The binder covers a patch of protein deglycase where several loops meet short helical stretches. A proline and a glycine offer a compact surface to pack against, charged side chains lie around them, and the site extends toward the enzyme's active-site cysteine.

Target sequence: MAAKKALVILAKGAEEMETVIPVDLMRRAGMKVIVAGLSGKDPVQCSRDVLICPDASLEDATKEAPYDVIVLPGGNLGAQNLRESPQVKTLLKEQEKRKGLIAAICAGPTALLAHEISFGSKVTTHPGAKDKMMDGNHYTYTENRVEKDGIILTSRGPGTSFEFGLAIIAELMGKEVADQVKAPLIL

The starting design is a 68-residue minibinder: QKYAERFITYSKSDQEILLVAAQFVFNPPENARLRELAAKGKNLSLGERAELDRMLRRFREGYIDKYV

Structure prediction before any mutation:
Amino acid sequence: MAAKKALVILAKGAEEMETVIPVDLMRRAGMKVIVAGLSGKDPVQCSRDVLICPDASLEDATKEAPYDVIVLPGGNLGAQNLRESPQVKTLLKEQEKRKGLIAAICAGPTALLAHEISFGSKVTTHPGAKDKMMDGNHYTYTENRVEKDGIILTSRGPGTSFEFGLAIIAELMGKEVADQVKAPLIL
Amino acid sequence: QKYAERFITYSKSDQEILLVAAQFVFNPPENARLRELAAKGKNLSLGERAELDRMLRRFREGYIDKYV
Repeated sequence: MAAKKALVILAKGAEEMETVIPVDLMRRAGMKVIVAGLSGKDPVQCSRDVLICPDASLEDATKEAPYDVIVLPGGNLGAQNLRESPQVKTLLKEQEKRKGLIAAICAGPTALLAHEISFGSKVTTHPGAKDKMMDGNHYTYTENRVEKDGIILTSRGPGTSFEFGLAIIAELMGKEVADQVKAPLIL
Repeated sequence: QKYAERFITYSKSDQEILLVAAQFVFNPPENARLRELAAKGKNLSLGERAELDRMLRRFREGYIDKYV
């Protein structure tokens, strides 16, 4: 009965495709999606200078926890801002404790490492982020376009954004719903 | 050192993704040299491995850190 809820954490330098495509897909599936600005509600300058207006500040969005999924876009600067945020750490640790889904793409999975989330999991990243992700050898690396292990769902880059968003939908709402969203996208 | 050691363990597919991206940082002779070093893989001499490592650091600073 209640709609599934997603929190997308949008930081300066985020990758636009990896932000917007999952949001679009999850909303097509009927999910309540909050795009939360890491540093407030002002427009966020993304990695290719597209300005994206968040729905809310992260501070306000956390008052509406829990979320069925927390989504971490990539973009090297965006991922760095996610790694350096104590608020993101708190949210990810709470999500991990309740065994809620965490989805991260491209450089975004490096925030999982920085906040010590789900060590031992199979993960993927953009190949350019592999060095950082594997610091300390805390994860098992795969080159799958989408990787799911336990509560962690990861993907590789802007070109896998559709697969990433559809995988989130499949996890939360089932394969049938994901297929219904997929068909009219003409992928 | 570490960049080269890690890079040569990547799949050919992932290496190619990075080598194509390196074209945004390197001029044509540099790109040709990078590909030559990458192709040697485990057969790199110590000097060649150090050279590859320096080039990969420049690539990271000029592209990966900025755009990935």

All structures and outcomes described here are computed, and none has been measured in an experiment.

At the start, binder residues D14, I17 and L18 in helix 2 rest on target P127, while R60 and I64 in helix 4 meet target G128. The binder's R6, in helix 1, reaches target D131 and D135, and its C-terminal end lies along target R48, G75, N76 and H126. Every change below is made in the binder.

Round 1 makes Y3R in helix 1 and R60Y in helix 4, and the pair is predicted to strengthen binding. Y3 only grazes target D131, whereas the positively charged R3 forms a salt bridge with it. Position 60 gives up its own bridge to D131 and its hydrogen bond to the backbone of target G128, and the new tyrosine packs against that glycine, whose lack of a side chain leaves room for a ring. Binder R6 loses its bridge to target D135, and binder Y67 its packing on target R48. The gain may come from adding aromatic packing while keeping D131 paired, though neither change is tested alone. Both enter the running best.

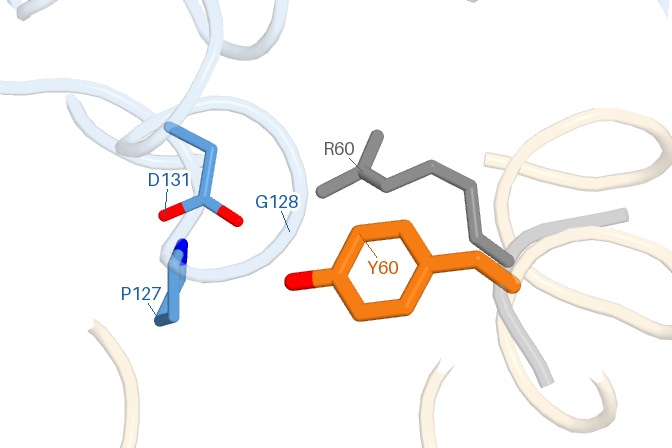
R60Y beside target P127, G128 and D131, with the old side chain in gray, the new one in orange and target residues in blue. Only one of the repeated predictions is pictured each time, with dashes for its possible hydrogen bonds; some don't hold up in repeat predictions, and the text doesn't count them.

Round 2 combines V20E in helix 2 with G62N in helix 4, and the calculation favors the result. Neither position holds a lasting contact with the target before or after, although binder Y67 regains its packing against target R48. Replacing a flexible glycine could steady helix 4, but the contacts do not establish a cause. Both changes are carried forward.

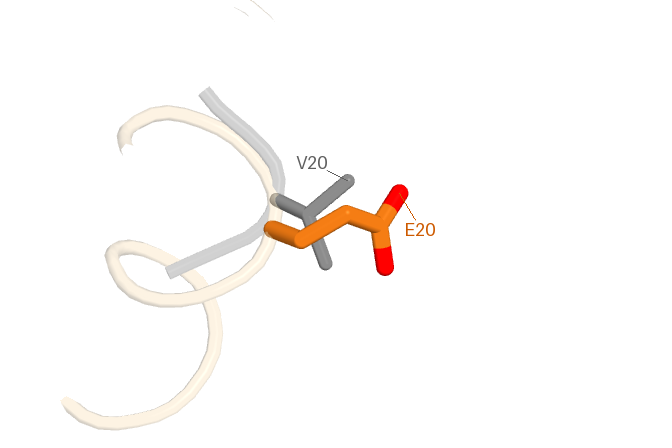
V20E, with no target residue near enough to be drawn.

In round 3, Y10Q in the loop after helix 1 joins D14F and L18F in helix 2, a set predicted to weaken binding greatly. In the running best, Y10 lies against target K130 and hydrogen-bonds to target D131. D14 forms a salt bridge with target R156 and, like L18, touches P127. The variant cannot be placed on the target with confidence. Phenylalanine at 14 removes the charge that pairs with R156 and adds bulk, a plausible cost that cannot be separated from the other changes.

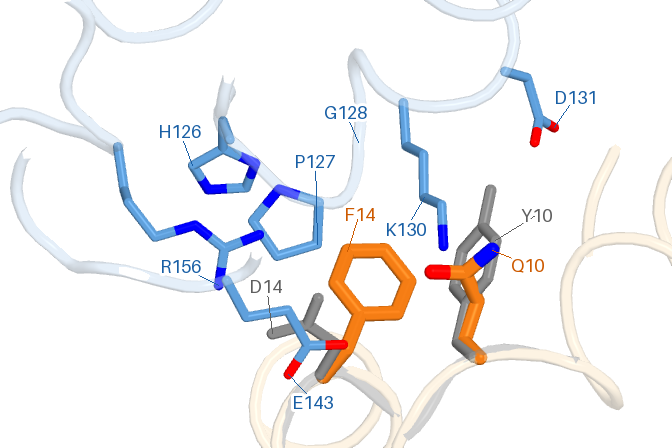
D14F and Y10Q laid onto the earlier design's pose, near target P127, K130, D131, E143 and R156.

Round 4 tries R6H, Y10N and V68L, which together are disfavored by the calculation. H6 hydrogen-bonds to target D131 where R6 has a salt bridge, and N10 trades the tyrosine's contacts for a hydrogen bond to target K130. At the binder's tip, L68 touches target C106, H126 and G128 but lacks the backbone hydrogen bonds that V68 makes with G75 and N76. Binder K2 and S11 gain polar contacts, while Y67 stops packing on target R48. The new contacts apparently do not make up for the lost ones.

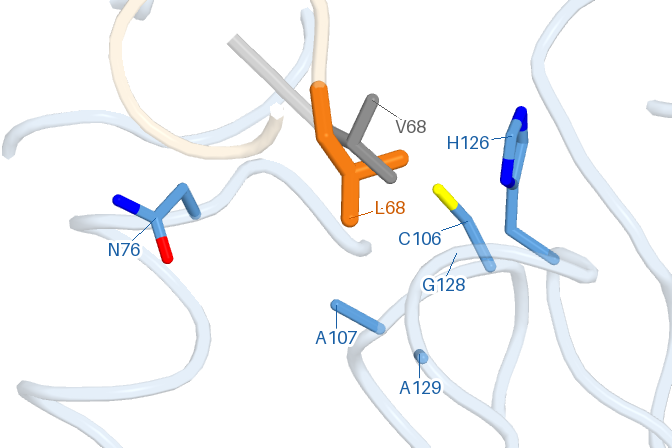
V68L among target N76, C106, A107, H126 and G128.

Round 5 pairs R3Y with Y60L, and binding is predicted to be severely impaired. The changes remove the charge that pairs with target D131 and the ring that lies on target G128. No reliable arrangement of the complex emerges, so the new contacts are unknown. A branched leucine may fit the exposed glycine backbone less well than tyrosine does.

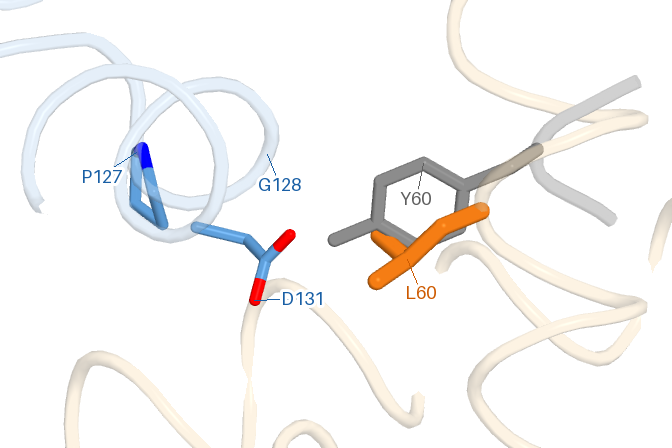
Y60L with target P127, G128 and D131.

Round 6 brings R6Q and Y60K, which the calculation strongly disfavors. Q6 still touches target D131 but, being neutral, cannot form the salt bridge. K60 finds no stable partner, so the packing on target G128 is lost with nothing in return. Lysine does not reproduce the contacts of the starting arginine, which suggests that positive charge alone is not enough at 60.

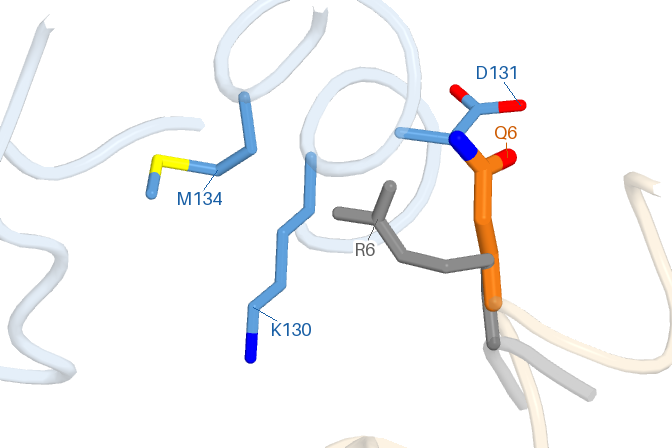
R6Q near target K130, D131 and M134.

In round 7 the changes are Y10N and, in helix 4, Y67F, and they are predicted to weaken binding sharply. N10 again hydrogen-bonds to target K130 in place of the tyrosine's packing and its bond to D131. F67 keeps the backbone hydrogen bond to target R48 but no longer packs against it. Binder R6 picks up contacts with target M134, and binder S11 a backbone bond to target E143, while R3 loses its bridge to D131. Both N10 variants fare poorly, hinting that a ring suits the long hydrocarbon stem of K130 better than a short amide, although each carries other changes.

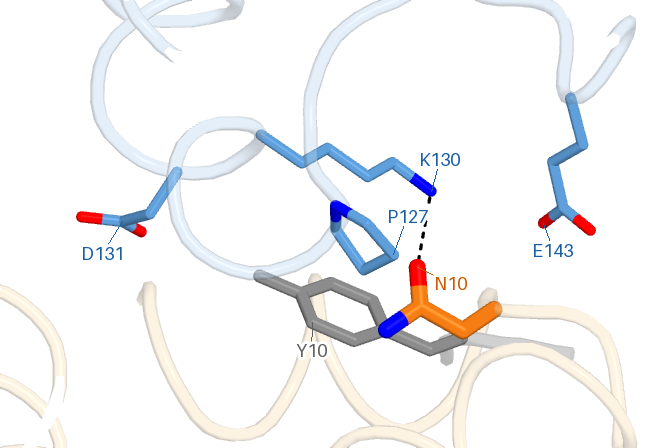
Y10N with target P127, K130, D131 and E143.

Round 8 introduces I8L in helix 1 and D14E in helix 2, and the pair is heavily disfavored by the calculation. I8 has no persistent target contact, whereas D14 fits against target P127 and E143 while bridging to R156. The variant has no trustworthy placement. Glutamate keeps the charge but is one methylene longer, which might misalign the bridge or worsen repulsion from the acidic E143. An effect of I8L on the binder's own fold is also possible.

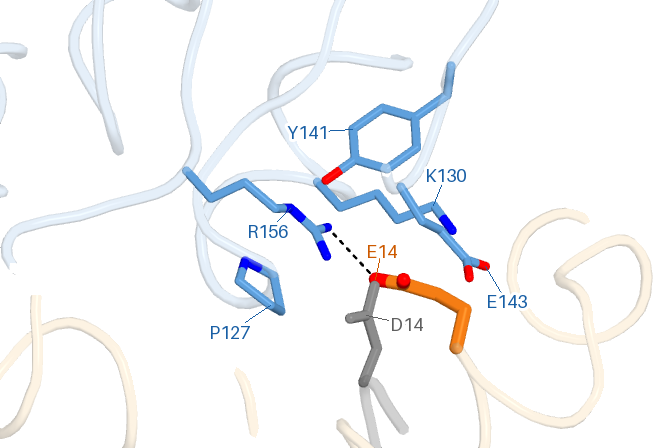
D14E near target P127, Y141, E143 and R156.

Round 9 alters helix 4 with Y60W and Y67T, and a large loss of binding is predicted. The two tyrosines rest on target G128 and R48, respectively, and the model cannot settle on a bound position for the variant. Tryptophan may be too large at 60, while the short, β-branched threonine offers less packing surface and is less suited to a helix.

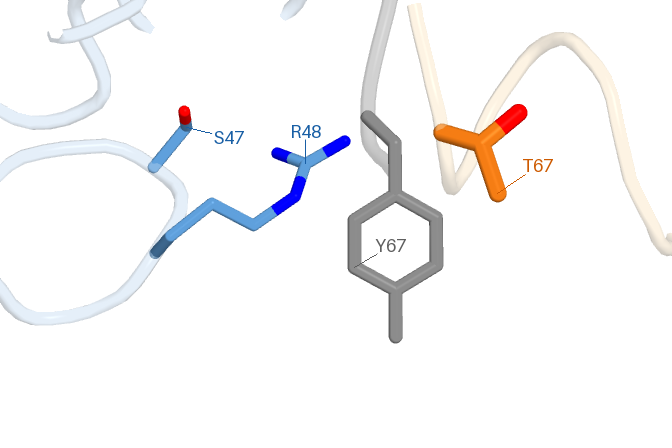
Y67T beside target S47 and R48.

Round 10 makes R3Y and Y60R, leaving predicted binding essentially unchanged. Y3 makes no lasting target contact, R60 hydrogen-bonds to the backbone of target G128, and binder Y67 loses its backbone bond to target R48. This reverses round 1 at no clear cost, so that earlier advantage may depend on the rest of the sequence. The variant also differs from that of round 5 only at position 60, where arginine is therefore far preferred to leucine, perhaps because it can bond to the exposed backbone. The running best retains R3 and Y60.

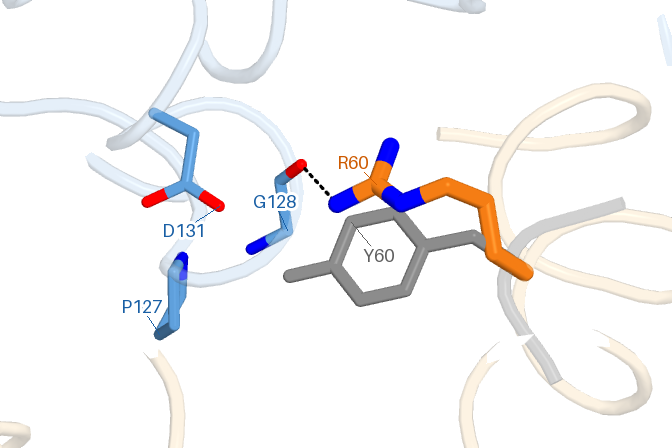
Y60R next to target P127, G128 and D131.

Round 11, with Y10M and D14W, is predicted to impair binding greatly. Methionine cannot replace the tyrosine's hydrogen bond to target D131, and tryptophan puts a large neutral ring where aspartate pairs with target R156. The modelled complex is too uncertain to read contacts from. As in rounds 3 and 8, the result is consistent with a need for a small acidic residue at 14.

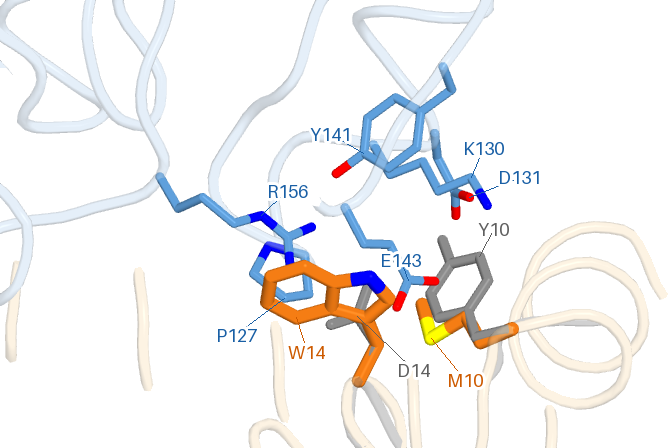
D14W and Y10M superposed on the earlier design's pose, with target P127, K130, D131, E143 and R156.

Round 12 groups R6M, Y60F and I64Y, and the calculation disfavors them by a wide margin. Position 6 loses the charge that pairs with target D131, and both side chains covering target G128 are replaced, leaving no dependable binding mode. Tyrosine at 64 may crowd a space that isoleucine fits, or the hydroxyl of Y60 may matter, but this round cannot tell which.

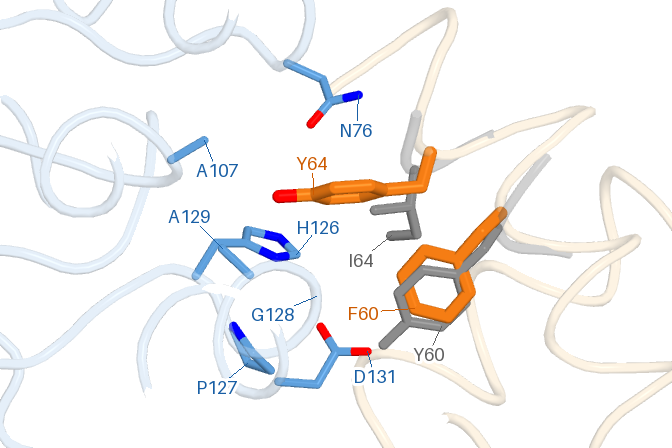
I64Y and Y60F near target N76, H126, P127, G128 and D131.

Round 13 combines R6L and T9S in helix 1 with R57K in helix 4, and the set is predicted to improve binding. L6 only brushes target D131, giving up the arginine's salt bridge, and positions 9 and 57 have no steady hold on the target in either form. Binder Y67 also loses its backbone bond to target R48. The contacts do not explain the gain, though R3 still pairs with D131 and may make another arginine there unnecessary. All three changes join the running best.

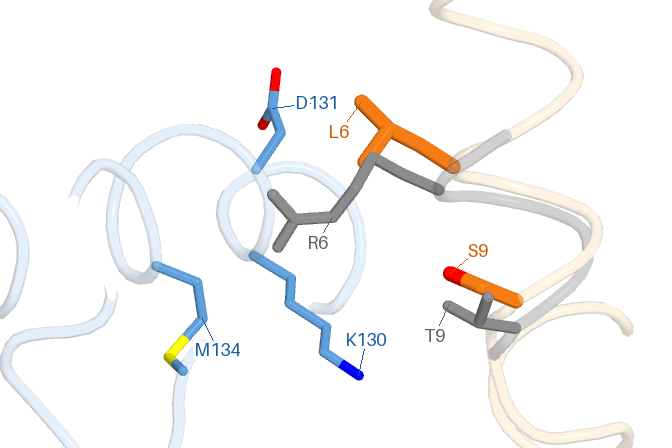
R6L and T9S with target K130, D131 and M134.

In round 14, R3A accompanies S13R in helix 2, and predicted binding is much weaker. Alanine removes the binder's remaining salt bridge to target D131. S13 only skims target E143, and although an arginine could in principle pair with that acid, the variant is not docked with any confidence. Leaving D131 unpaired could be responsible, as could the bulk and charge added at 13.

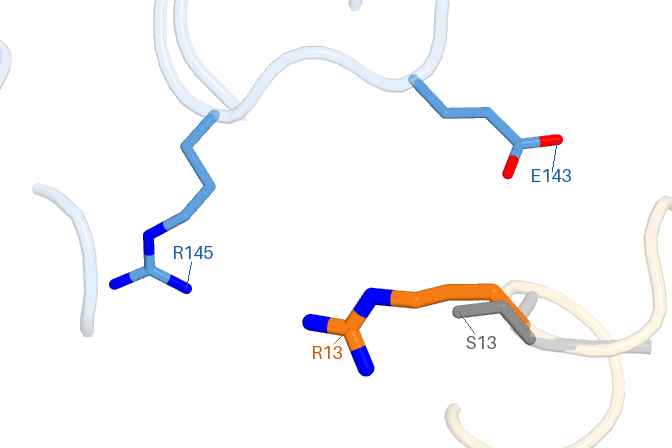
S13R laid onto the earlier design's pose, beside target E143 and R145.

Round 15 tests Q1L, L44A and Y60H, a combination strongly disfavored by the calculation. Q1 and L44 sit in loops without stable target contacts, so only Y60, on target G128, is a direct interface residue. The variant's position on the target is unresolved. The smaller, more polar histidine may cover the glycine poorly, though L44A could also disturb the binder's own packing.

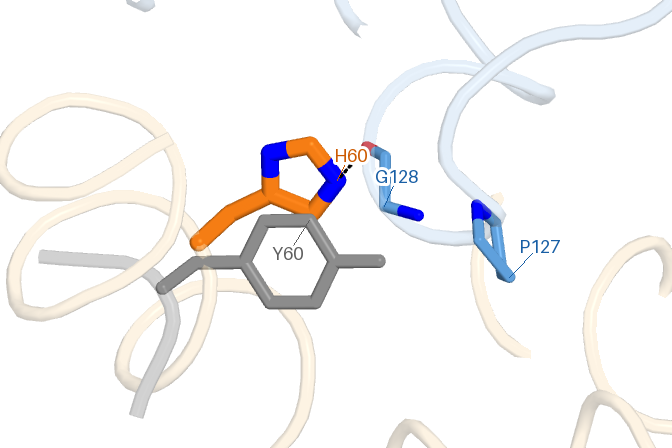
Y60H with target P127 and G128.

The best design overall comes from round 13 and carries Y3R, R6L, T9S, V20E, R57K, R60Y and G62N. It is predicted to bind far better than the starting design, and its interface is modelled with confidence.

Final sequence: QKRAELFISYSKSDQEILLEAAQFVFNPPENARLRELAAKGKNLSLGERAELDRMLKRFYENYIDKYV

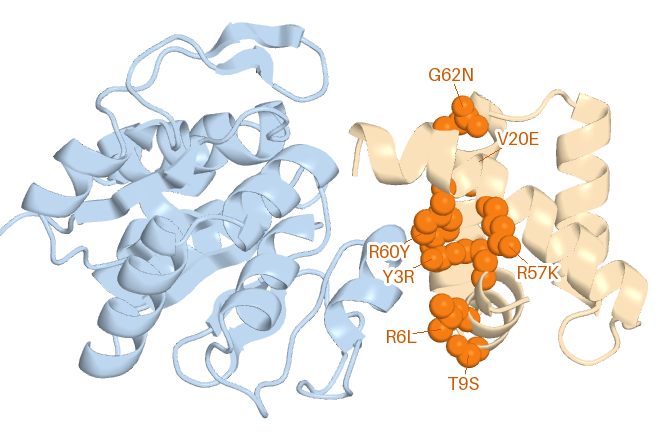
The whole final complex, with the target in pale blue, the binder in pale orange and side chains that differ from the start as orange spheres.

The predictions favor a binder that covers target P127 and G128 closely and pairs with the charges around them. Aliphatic I17 and L18 rest on the proline, and I64 and Y60 on the glycine. Arginine is a workable alternative at 60, whereas leucine is not favored, and variants with lysine, histidine, phenylalanine or tryptophan there all fare badly alongside other changes. Around this center, the preferred design has a short acid at 14 for target R156, an arginine at 3 for D131, a tyrosine at 10 against K130 and a serine at 11 hydrogen-bonded to E143. Position 6 need not be charged when R3 is present. At the C-terminal end, binder Y67 packs on target R48, D65 and V68 make backbone hydrogen bonds in the target's G75–N76 segment, and V68 touches H126.

The calculations argue against replacing D14, even with glutamate, swapping out the tyrosines at 10 and 67, or enlarging positions 13, 64 and 68, although each of these cautions rests on combined changes. Positions outside the interface remain worth varying, since the gain in round 2 comes from residues with no steady contact of their own.